Computed antibody Fv variants against an enoyl-ACP reductase-like protein

The target is an enoyl-ACP reductase-like protein from Nocardia, and the sequence used may be only one domain of it: MTTMRGVCEHTEGKHFTVNAIDPGAGLRRAFDGKLFEEVPPFTVLGAQIQAPDLDALHGACTFTGTVGPQQLSMVFDSATRISGHIVPALDREWALAGEGYWRAEF
Starting antibody Fv, heavy chain then light chain, each numbered sequentially from its first residue: VH: EVQLVESGGGLVQPGGSLRLSCATSGFTFSKYWMSWVRQAPGKGLVWIGEVDPDGSKINYTPSLKDQFTISRDNAKNTLYLQMNSLRAEDTAVYYCTRTRGEDDHSFDIQLAYWGQGTLVTVSS VL: DIQMTQSPSSLSASVGDRVTITCRASQDIFVFLNWYQQKPGKAPKLLIYYAKLLQSGVPSRFSGSGSGTDFTFTISSLQPEDIATYYCQQDVVYPWTFGQGTKLEIK

The two are predicted to dock like this:
């Protein structure tokens, strides 16, 4: 089990990103993804990323979850989970689903 | 209101040992990570380490790891710092800080609350 | 270890001035940067977390910005009670580290 800290961003359209840092080694991972359905914009400034290991943060993944009113909660097909408090708050809970790609950052 | 009160500082000879305590109140102590930070006179801040809510996981600044031991007693709402083999460079004000909570689903802010500090002087 | 370098080491300004302090991290820390105020004889007080969010009870004249490696702390209109030393600090990679501090004086 590897716990990382990160930032999640969804600003426009269907694009969704995660940037994560492993607190022990400073290793970085980035996710570039696409939502299947539009939701309102949101940011998580202090996301918690819990992965089985660092290899789970590599390559193509799909995800499902929820966002709003104040929280993001999502899970990848790799069993990686992301949670955190969103800004701004949304008017209700929205379903999240999508796909994308994890890569190492240097 | 959140209160953190350090005690146990004082004058100690080089090579000596000292245990600092931090009495806490105003929050559920057993739900929070806690940290120690020190500041030598006229100098900057140095993070010593942190301990998780149940006391099982401790992260240290590596250069201080062999000299300092962080522990906690949740029944007494108290954080401890055991300092061994003290040297003049360990002279500092030692601060107790509350770090992040384990159960909070909102923002967890690191090092948000600090005690007043306790002075440790290592001198012959 | 991530080194945090503040500029300037000290400065003197008049009441009402805009004051800017910078902090550079030796590697990318995203937004995981905090700013503290420390008055003489007192413990540090958290002002800003996640680079730009104000802690509860902190006056709006204080602000922060930046991400990655370059961060800025600003006091929009300096007040007499702002005389202090200011520190940046990263809390994302162990060990957590502080900048060397910036001493602010009122002339």
């Amino acid at each position: 089990m590897t716990t990382m800290r990160g930032v999640c961003e969804h600003t426009e359209g269907k694009h969704f990103t995660v940037n994560a840092i492993d607190p022990g080694a400073g290793l970085r991972r980035a996710f570039d993804g696409k939502l299947f359905e539009e939701v309102p914009p949101f940011t998580v400034l202090g996301a918690q990323i819990q992965a089985p290991d660092l290899d789970a943060l590599h390559g193509a993944c799909t995800f499902t979850g929820t966002v709003g009113p104040q929280q993001l909660s999502m899970v990848f097909d790799s069993a990686t989970r992301i949670s955190g408090h969103i800004v701004p708050a949304l008017d209700r809970e929205w379903a999240l689903a999508g796909e994308g790609y994890w890569r190492a950052e240097f | 209101e959140v209160q953190l009160v350090e005690s146990g500082g004082g004058l100690v000879q080089p090579g000596g040992s000292l245990r600092l305590s931090c009495a806490t109140s105003g929050f559920t102590f057993s739900k929070y990570w806690m940290s120690w930070v020190r500041q030598a006179p006229g100098k900057g801040l140095v993070w010593i380490g942190e301990v998780d809510p149940d006391g099982s996981k401790i992260n240290y600044t590596p250069s201080l790891k062999d000299q300092f031991t962080i522990s906690r007693d949740n029944a007494k709402n108290t954080l401890y710092l055991q300092m061994n083999s003290l040297r003049a460079e360990d002279t500092a004000v030692y601060y107790c800080t509350r770090t992040r909570g384990e159960d909070d689903h909102s923002f967890d802010i690191q090092l948000a609350y600090w005690g007043q500090g306790t002075l440790v002087t290592v001198s012959s | 270890d991530i080194q945090m370098t503040q500029s300037p080491s000290s400065l003197s300004a008049s009441v009402g001035d805009r004051v800017t302090i910078t902090c550079r991290a030796s590697q990318d820390i995203f937004v995981f940067l905090n700013w503290y105020q420390q008055k003489p004889g007192k413990a540090p007080k958290l002002l800003i977390y996640y680079a730009k969010l104000l802690q509860s009870g902190v006056p709006s004249r204080f602000s922060g910005s930046g991400s990655g490696t370059d961060f800025t702390f600003t006091i929009s209109s300096l007040q007499p009670e702002d005389i202090a030393t200011y520190y940046c600090q990263q809390d994302v990679v162990y060990p957590w580290t502080f900048g060397q501090g910036t001493k602010l004086e009122i002339k």
The structures and the outcomes were all computed, not measured, so read every effect on binding as a prediction drawn from a model.

1. The starting design served as the first reference. This variant took heavy-chain phenylalanine 107 to tyrosine, in CDR-H3, and light-chain leucine 53 to glutamate, in CDR-L2. Phe107 had packed against target His85, and Leu53 against target Leu45. The pair was predicted to bind worse, and the reference stayed as it was. Both new side chains kept those contacts, but light-chain Asp28 exchanged its salt bridge with target Arg28 for a backbone hydrogen bond. One plausible reason is that a charged glutamate suits greasy Leu45 poorly.

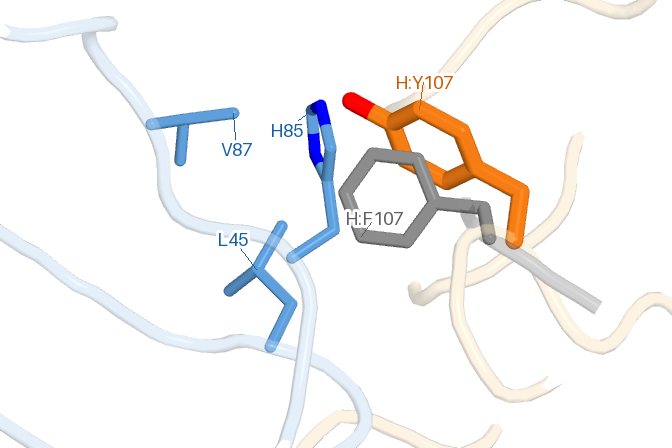
Close-up of heavy-chain phenylalanine 107 to tyrosine near target Leu45, His85 and Val87, with the old side chain gray, the new one orange and the target's residues blue. Here and below, any dashes link polar atoms that lie close in one sampled model; only those that persist from model to model count as bonds in the text.

2. The next changes were light-chain phenylalanine 32 to lysine, in CDR-L1, and light-chain valine 92 to alanine, in CDR-L3. Phe32 had packed on target Arg5, Gly6 and Gly46; Val92 had rested on target Ile21. Together they were computed to be strongly unfavorable, and the reference was kept. The model gave no dependable placement, so no new contacts can be read. Lysine would bring positive charge toward Arg5, which may have contributed.

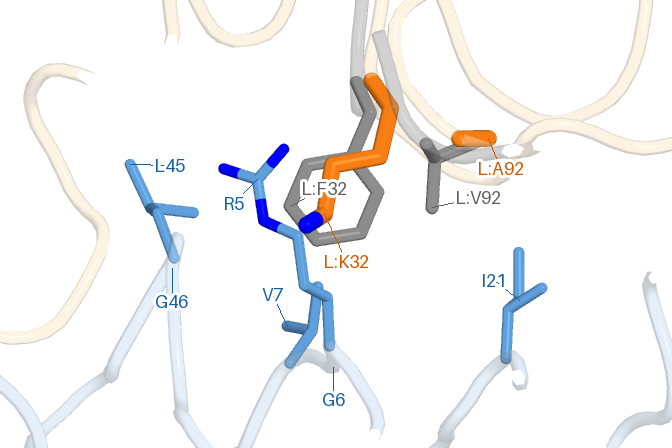
Close-up of light-chain phenylalanine 32 to lysine and valine 92 to alanine, laid onto the earlier design's pose, with target Arg5, Gly6, Ile21 and Gly46.

3. Position 32 changed again, this time from phenylalanine to glutamate, alongside its light-chain neighbor, valine 31 to leucine. Val31 had made only marginal contact with target Val7 and Leu45, while Phe32 held the packing just described. The variant was expected to hurt binding badly, and the reference did not move. Again the model was too uncertain to show contacts. Glutamate's charge is opposite to Arg5's, yet it offers none of phenylalanine's aromatic surface, a likely part of the loss.

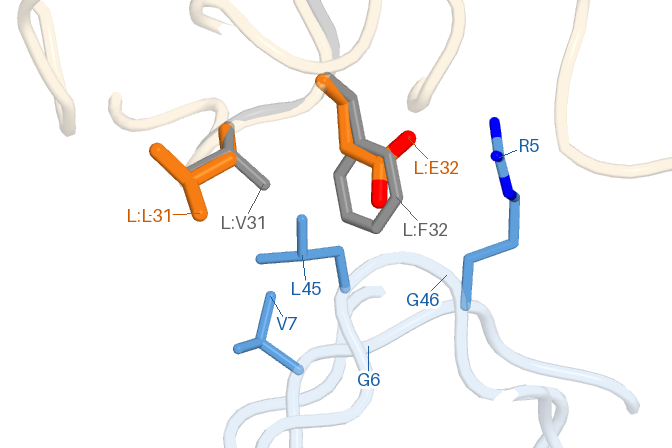
Close-up of light-chain phenylalanine 32 to glutamate and valine 31 to leucine, laid onto the earlier design's pose, with target Arg5, Val7 and Leu45.

4. Two other CDR-L1 changes followed: light-chain aspartate 28 to tyrosine and isoleucine 29 to phenylalanine. Asp28 had formed a salt bridge with target Arg28, and Ile29 had grazed target Ile21. The combination was predicted to be neutral, and the reference was retained. Tyr28 packed on Arg28 and Phe29 still only grazed Ile21, while light-chain Val92 gained packing on target Arg5. Aromatic packing on the arginine may have made up for the lost salt bridge.

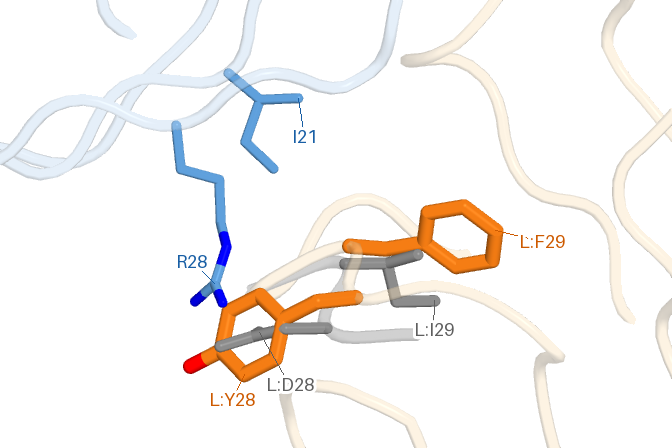
Close-up of light-chain aspartate 28 to tyrosine and isoleucine 29 to phenylalanine, with target Ile21 and Arg28.

5. In CDR-L3, light-chain aspartate 91 went to glutamate and tyrosine 94 to tryptophan. Asp91 had paired with target Arg5 through both a salt bridge and a backbone hydrogen bond; Tyr94 had packed on target Pro23 and hydrogen-bonded to it, backbone to backbone. This variant was predicted to bind far worse, leaving the reference in place. Both backbone hydrogen bonds survived, but the salt bridge did not, and Trp94 packed on target Gly24 instead of Pro23. Glutamate keeps the charge on a longer side chain, so the lost salt bridge may reflect a length mismatch.

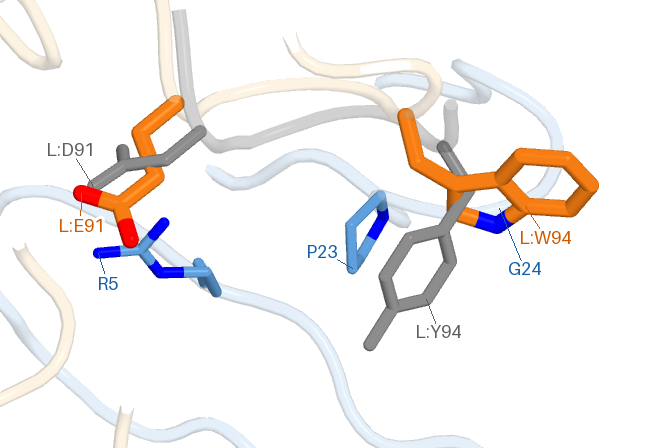
Close-up of light-chain tyrosine 94 to tryptophan and aspartate 91 to glutamate, with target Arg5, Pro23 and Gly24.

6. Attention returned to CDR-H3, with heavy-chain histidine 105 to leucine and phenylalanine 107 to tyrosine. His105 had made a backbone hydrogen bond to target Gln71, and Phe107 had packed on target His85. The outcome was computed to be about even, and the changes were not carried forward. Leu105 packed on Gln71 without the hydrogen bond, while Tyr107 left His85 for slight contact with target Gly46 and Gln48. These small exchanges may simply have balanced.

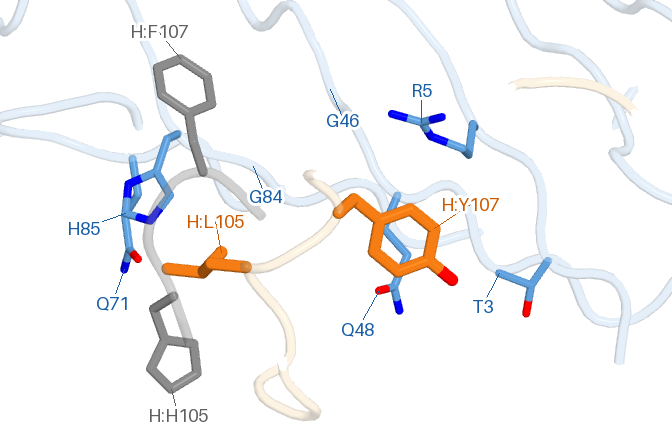
Close-up of heavy-chain phenylalanine 107 to tyrosine and histidine 105 to leucine, the old binder laid onto the new pose, with target Gln48, Gln71 and His85.

7. Here light-chain tyrosine 50, in CDR-L2, became arginine, and light-chain tyrosine 94 became alanine. Tyr50 had hydrogen-bonded to target Arg5 and packed on target Leu45 and Gly46; Tyr94 had its two contacts with Pro23. The pair was expected to be severely damaging, so the reference held. No reliable pose emerged. Arginine beside Arg5 would set like charges together, a probable factor, though the alanine change cannot be separated from it.

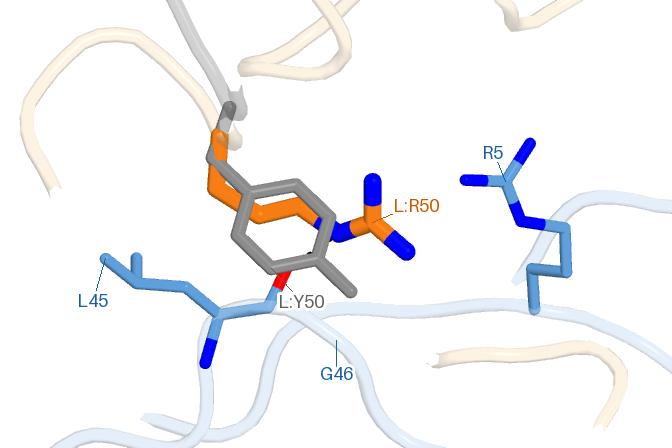
Close-up of light-chain tyrosine 50 to arginine, with target Arg5, Leu45 and Gly46.

8. Light-chain isoleucine 29 to tyrosine was joined by phenylalanine 30 to isoleucine, both in CDR-L1. Ile29 had grazed target Ile21, whereas Phe30 had packed across target Asn19, Ala20, Ile21 and Arg28. The variant was predicted to be deleterious and was not adopted. Tyr29 gained packing on Ile21 and Arg28, but Ile30 kept only a slight touch on Arg28, and light-chain Val93 lost its packing on target Gly26. The shorter side chain at position 30 probably covered too little of this surface.

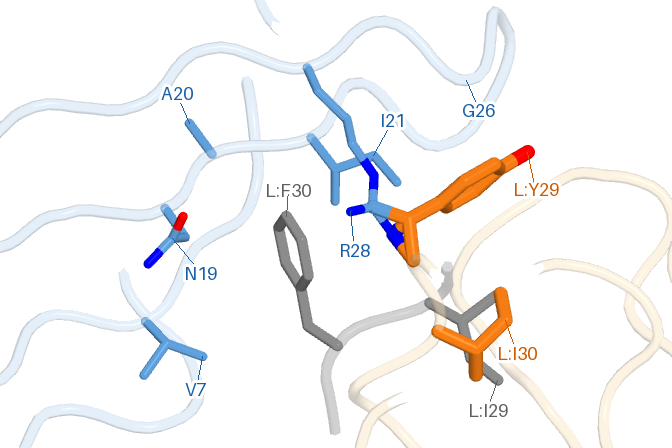
Close-up of light-chain phenylalanine 30 to isoleucine and isoleucine 29 to tyrosine, with target Asn19, Ala20, Ile21 and Arg28.

9. Heavy-chain phenylalanine 107 to aspartate was combined with light-chain phenylalanine 32 to leucine. In the reference, Phe107 packed on target His85, and Phe32 on Arg5, Gly6 and Gly46. Binding was computed to be worse, and the reference carried on. Asp107 had no steady contact and Leu32 packed only on Arg5, although light-chain Phe30 picked up target Gly6 and Val7. Losing two aromatic side chains likely cost more than those gains returned.

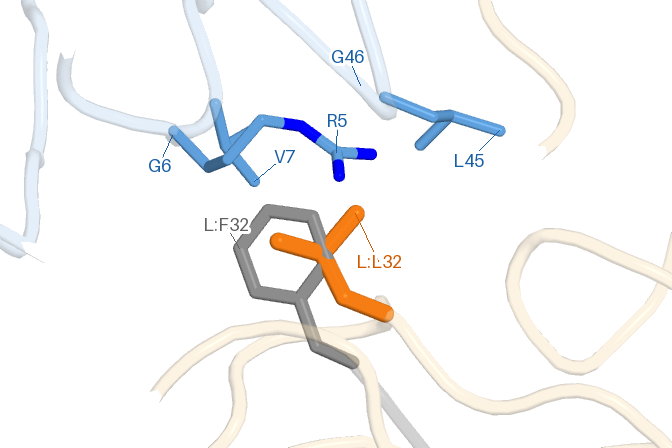
Close-up of light-chain phenylalanine 32 to leucine, with target Arg5, Gly6, Val7 and Gly46.

10. Light-chain tyrosine 50 to isoleucine came with tyrosine 94 to valine. The starting contacts were those already met: Tyr50 with Arg5, Leu45 and Gly46, and Tyr94 with Pro23. A large loss of binding was predicted, and the reference stood. The model again offered no trustworthy pose. Isoleucine cannot supply a side-chain hydrogen bond to Arg5, which may explain part of the result.

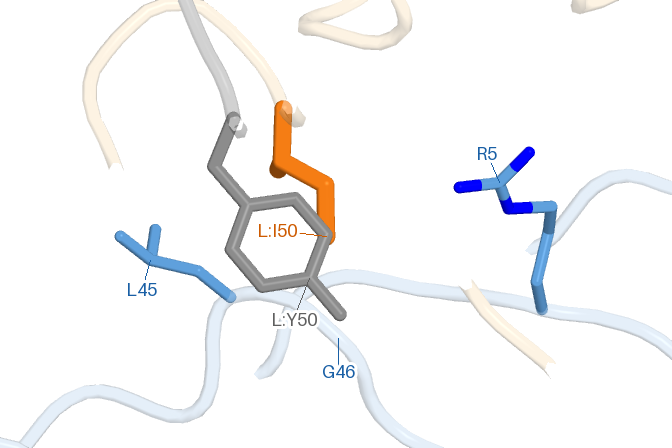
Close-up of light-chain tyrosine 50 to isoleucine, with target Arg5, Leu45 and Gly46.

11. This variant held heavy-chain phenylalanine 107 to alanine and light-chain leucine 53 to tryptophan. Phe107 had packed on target His85 and Leu53 on target Leu45. It was expected to hurt binding, and neither change was kept. Trp53 still packed on Leu45, but Ala107 touched nothing steadily. The small alanine probably gave up useful surface, though the tryptophan may also have contributed.

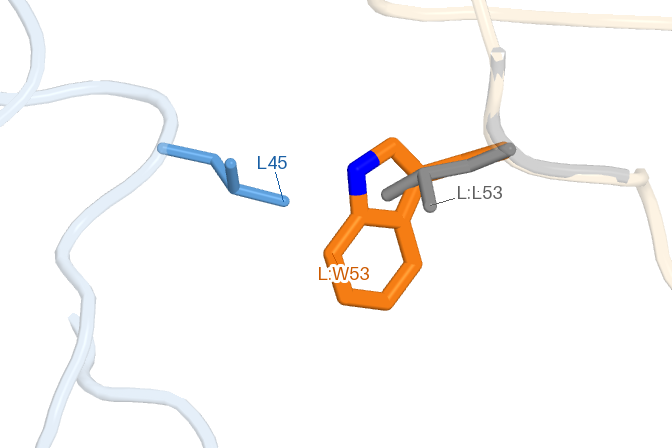
Close-up of light-chain leucine 53 to tryptophan, the old binder laid onto the new pose, with target Leu45.

12. Two CDR-H3 changes came next: heavy-chain glycine 101 to arginine and histidine 105 to isoleucine. Gly101 had no steady target contact, and His105 had its backbone hydrogen bond to Gln71. The pair was predicted to be beneficial, and both changes were carried into a new reference. Arg101 still made no steady contact, Ile105 only brushed target Gln71, Ser83, Gly84 and His85, and light-chain Phe30 lost its packing on Arg28. The contacts do not account for the gain.

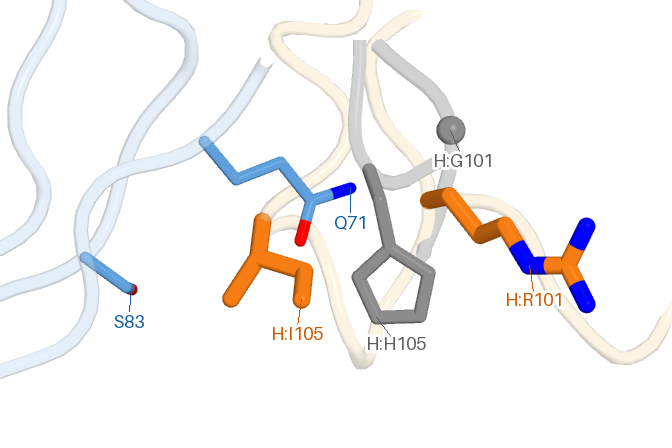
Close-up of heavy-chain histidine 105 to isoleucine and glycine 101 to arginine, with target Gln71 and Ser83.

13. On that reference, heavy-chain isoleucine 109 in CDR-H3 became methionine, and light-chain valine 92 became serine. Ile109 had lacked steady contact; Val92 had packed on target Ile21. The variant was computed to be favorable and became the reference. Met109 packed on target Arg5, while Ser92 made only slight contacts. Elsewhere, the side chain of heavy-chain Ser106 hydrogen-bonded to the backbone of target His85, and heavy-chain Phe107 gained packing on target Met4 and Pro23. The fuller heavy-chain contact plausibly helped, but the two changes cannot be credited separately.

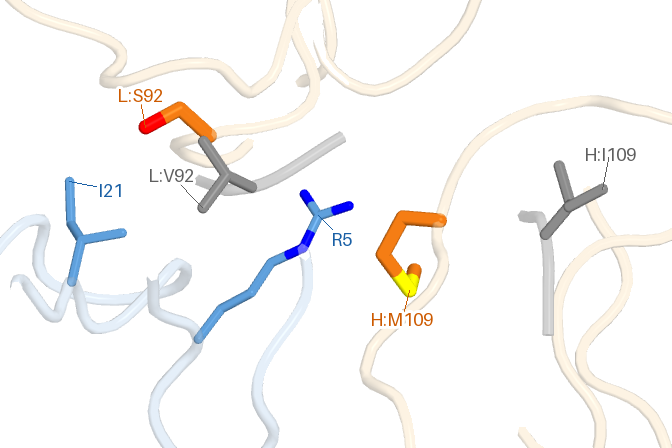
Close-up of light-chain valine 92 to serine and heavy-chain isoleucine 109 to methionine, with target Arg5 and Ile21.

14. Heavy-chain phenylalanine 107 to tyrosine returned, now with light-chain phenylalanine 30 to methionine. By this point Phe107 packed on target Thr3, Met4, Arg5, Pro23 and Gln48, with backbone hydrogen bonds to Arg5 and Gly46; Phe30 packed on Asn19, Ala20, Ile21 and Arg28. The pair was predicted to bind better, and both changes entered the reference. Tyr107 kept everything but Pro23, and Met30 exchanged Ala20 for Val7. Methionine's long, flexible side chain may suit this mixed surface, though neither change was isolated.

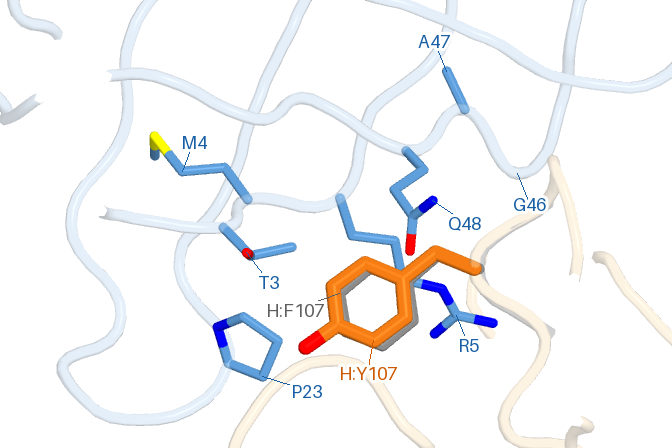
Close-up of heavy-chain phenylalanine 107 to tyrosine, with target Thr3, Met4, Arg5, Pro23 and Gln48.

15. Heavy-chain isoleucine 105 to leucine was paired with light-chain tyrosine 50 to arginine. Ile105 had packed on Gln71, Gly84 and His85 and made a backbone hydrogen bond to Ser83; Tyr50 retained its contacts with Arg5, Leu45 and Gly46. Binding was predicted to be far worse, and the reference was unchanged. Leu105 kept the hydrogen bond but packed only on Ser83, and heavy-chain Ser106 and Tyr107 each lost a hydrogen bond. Arg50 lay close to Arg5, where repulsion between like charges is a likely cause.

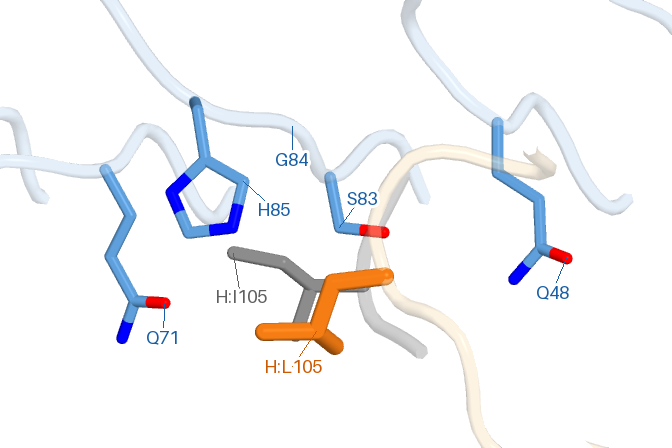
Close-up of heavy-chain isoleucine 105 to leucine, with target Gln71, Ser83, Gly84 and His85.

16. Heavy-chain tyrosine 107 to leucine accompanied light-chain tyrosine 94 to phenylalanine. Tyr107 had the contacts described above, and Tyr94 its packing and backbone hydrogen bond at Pro23. Little difference was predicted, and the reference remained. Leu107 lost Thr3 and Met4 but kept Arg5, Gln48 and both backbone hydrogen bonds; Phe94 preserved both contacts with Pro23. Keeping the backbone bonds may have softened the loss of side-chain packing.

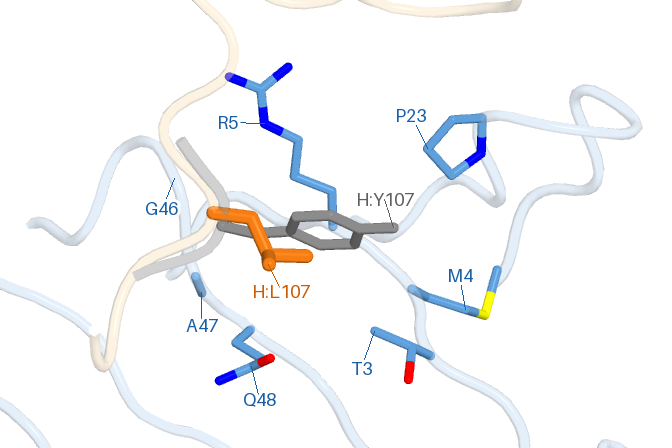
Close-up of heavy-chain tyrosine 107 to leucine, with target Thr3, Met4, Arg5 and Gln48.

17. Light-chain phenylalanine 32 to isoleucine was made with aspartate 91 to leucine. Phe32 now packed on Arg5, Gly6, Val7 and Ile21, and Asp91 held its salt bridge and backbone hydrogen bond to Arg5. The variant was computed to be highly unfavorable, and the reference was left alone. Ile32 packed only on Arg5, Leu91 barely met it, and heavy-chain Ile105 lost several contacts. Removing the negative charge that faced Arg5 is a likely contributor.

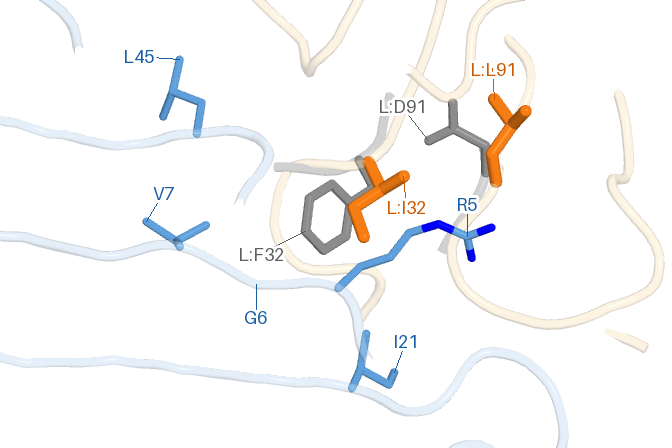
Close-up of light-chain phenylalanine 32 to isoleucine and aspartate 91 to leucine, with target Arg5, Gly6, Val7 and Ile21.

The overall best was therefore the variant from paragraph 14, predicted to bind far better than the starting design. It carried Arg101, Ile105, Tyr107 and Met109 in the heavy chain, and Met30 and Ser92 in the light chain.
Final design, heavy chain then light chain: VH: EVQLVESGGGLVQPGGSLRLSCATSGFTFSKYWMSWVRQAPGKGLVWIGEVDPDGSKINYTPSLKDQFTISRDNAKNTLYLQMNSLRAEDTAVYYCTRTRREDDISYDMQLAYWGQGTLVTVSS VL: DIQMTQSPSSLSASVGDRVTITCRASQDIMVFLNWYQQKPGKAPKLLIYYAKLLQSGVPSRFSGSGSGTDFTFTISSLQPEDIATYYCQQDSVYPWTFGQGTKLEIK

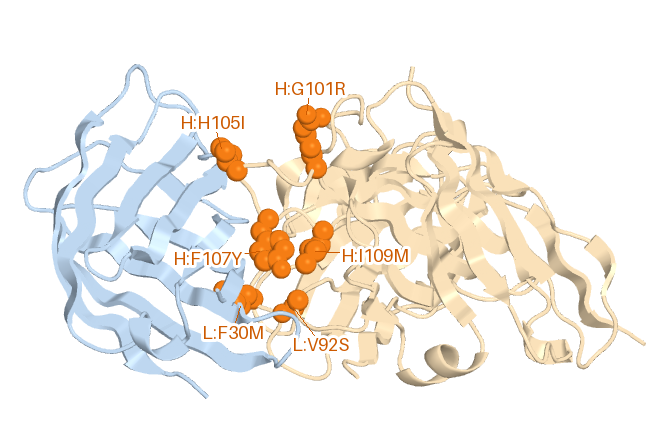
The whole final complex, with the target pale blue, the binder pale orange and the side chains that differ from the start shown as orange spheres.

Taken together, the predictions favor a binder built around target Arg5. In the light chain, they favor aspartate at 91, where glutamate and leucine both appeared in much weaker variants; tyrosine at 50, where arginine and isoleucine did too; and phenylalanine at 32, where no charged or aliphatic replacement held up. An aromatic residue at 94 seems suitable beside Pro23, though tryptophan came with a large loss. Position 30 seems to want a long, nonpolar side chain, with methionine or phenylalanine preferred to isoleucine, and leucine at 53 looks better than glutamate or tryptophan near Leu45. In the heavy chain, isoleucine at 105 and methionine at 109 accompanied gains, while position 107 accepted tyrosine or leucine once its backbone hydrogen bonds were in place. What to avoid, above all, is added positive charge near Arg5 or the loss of aspartate 91. Nearly all of these lessons come from paired changes, so the share owed to each residue remains uncertain.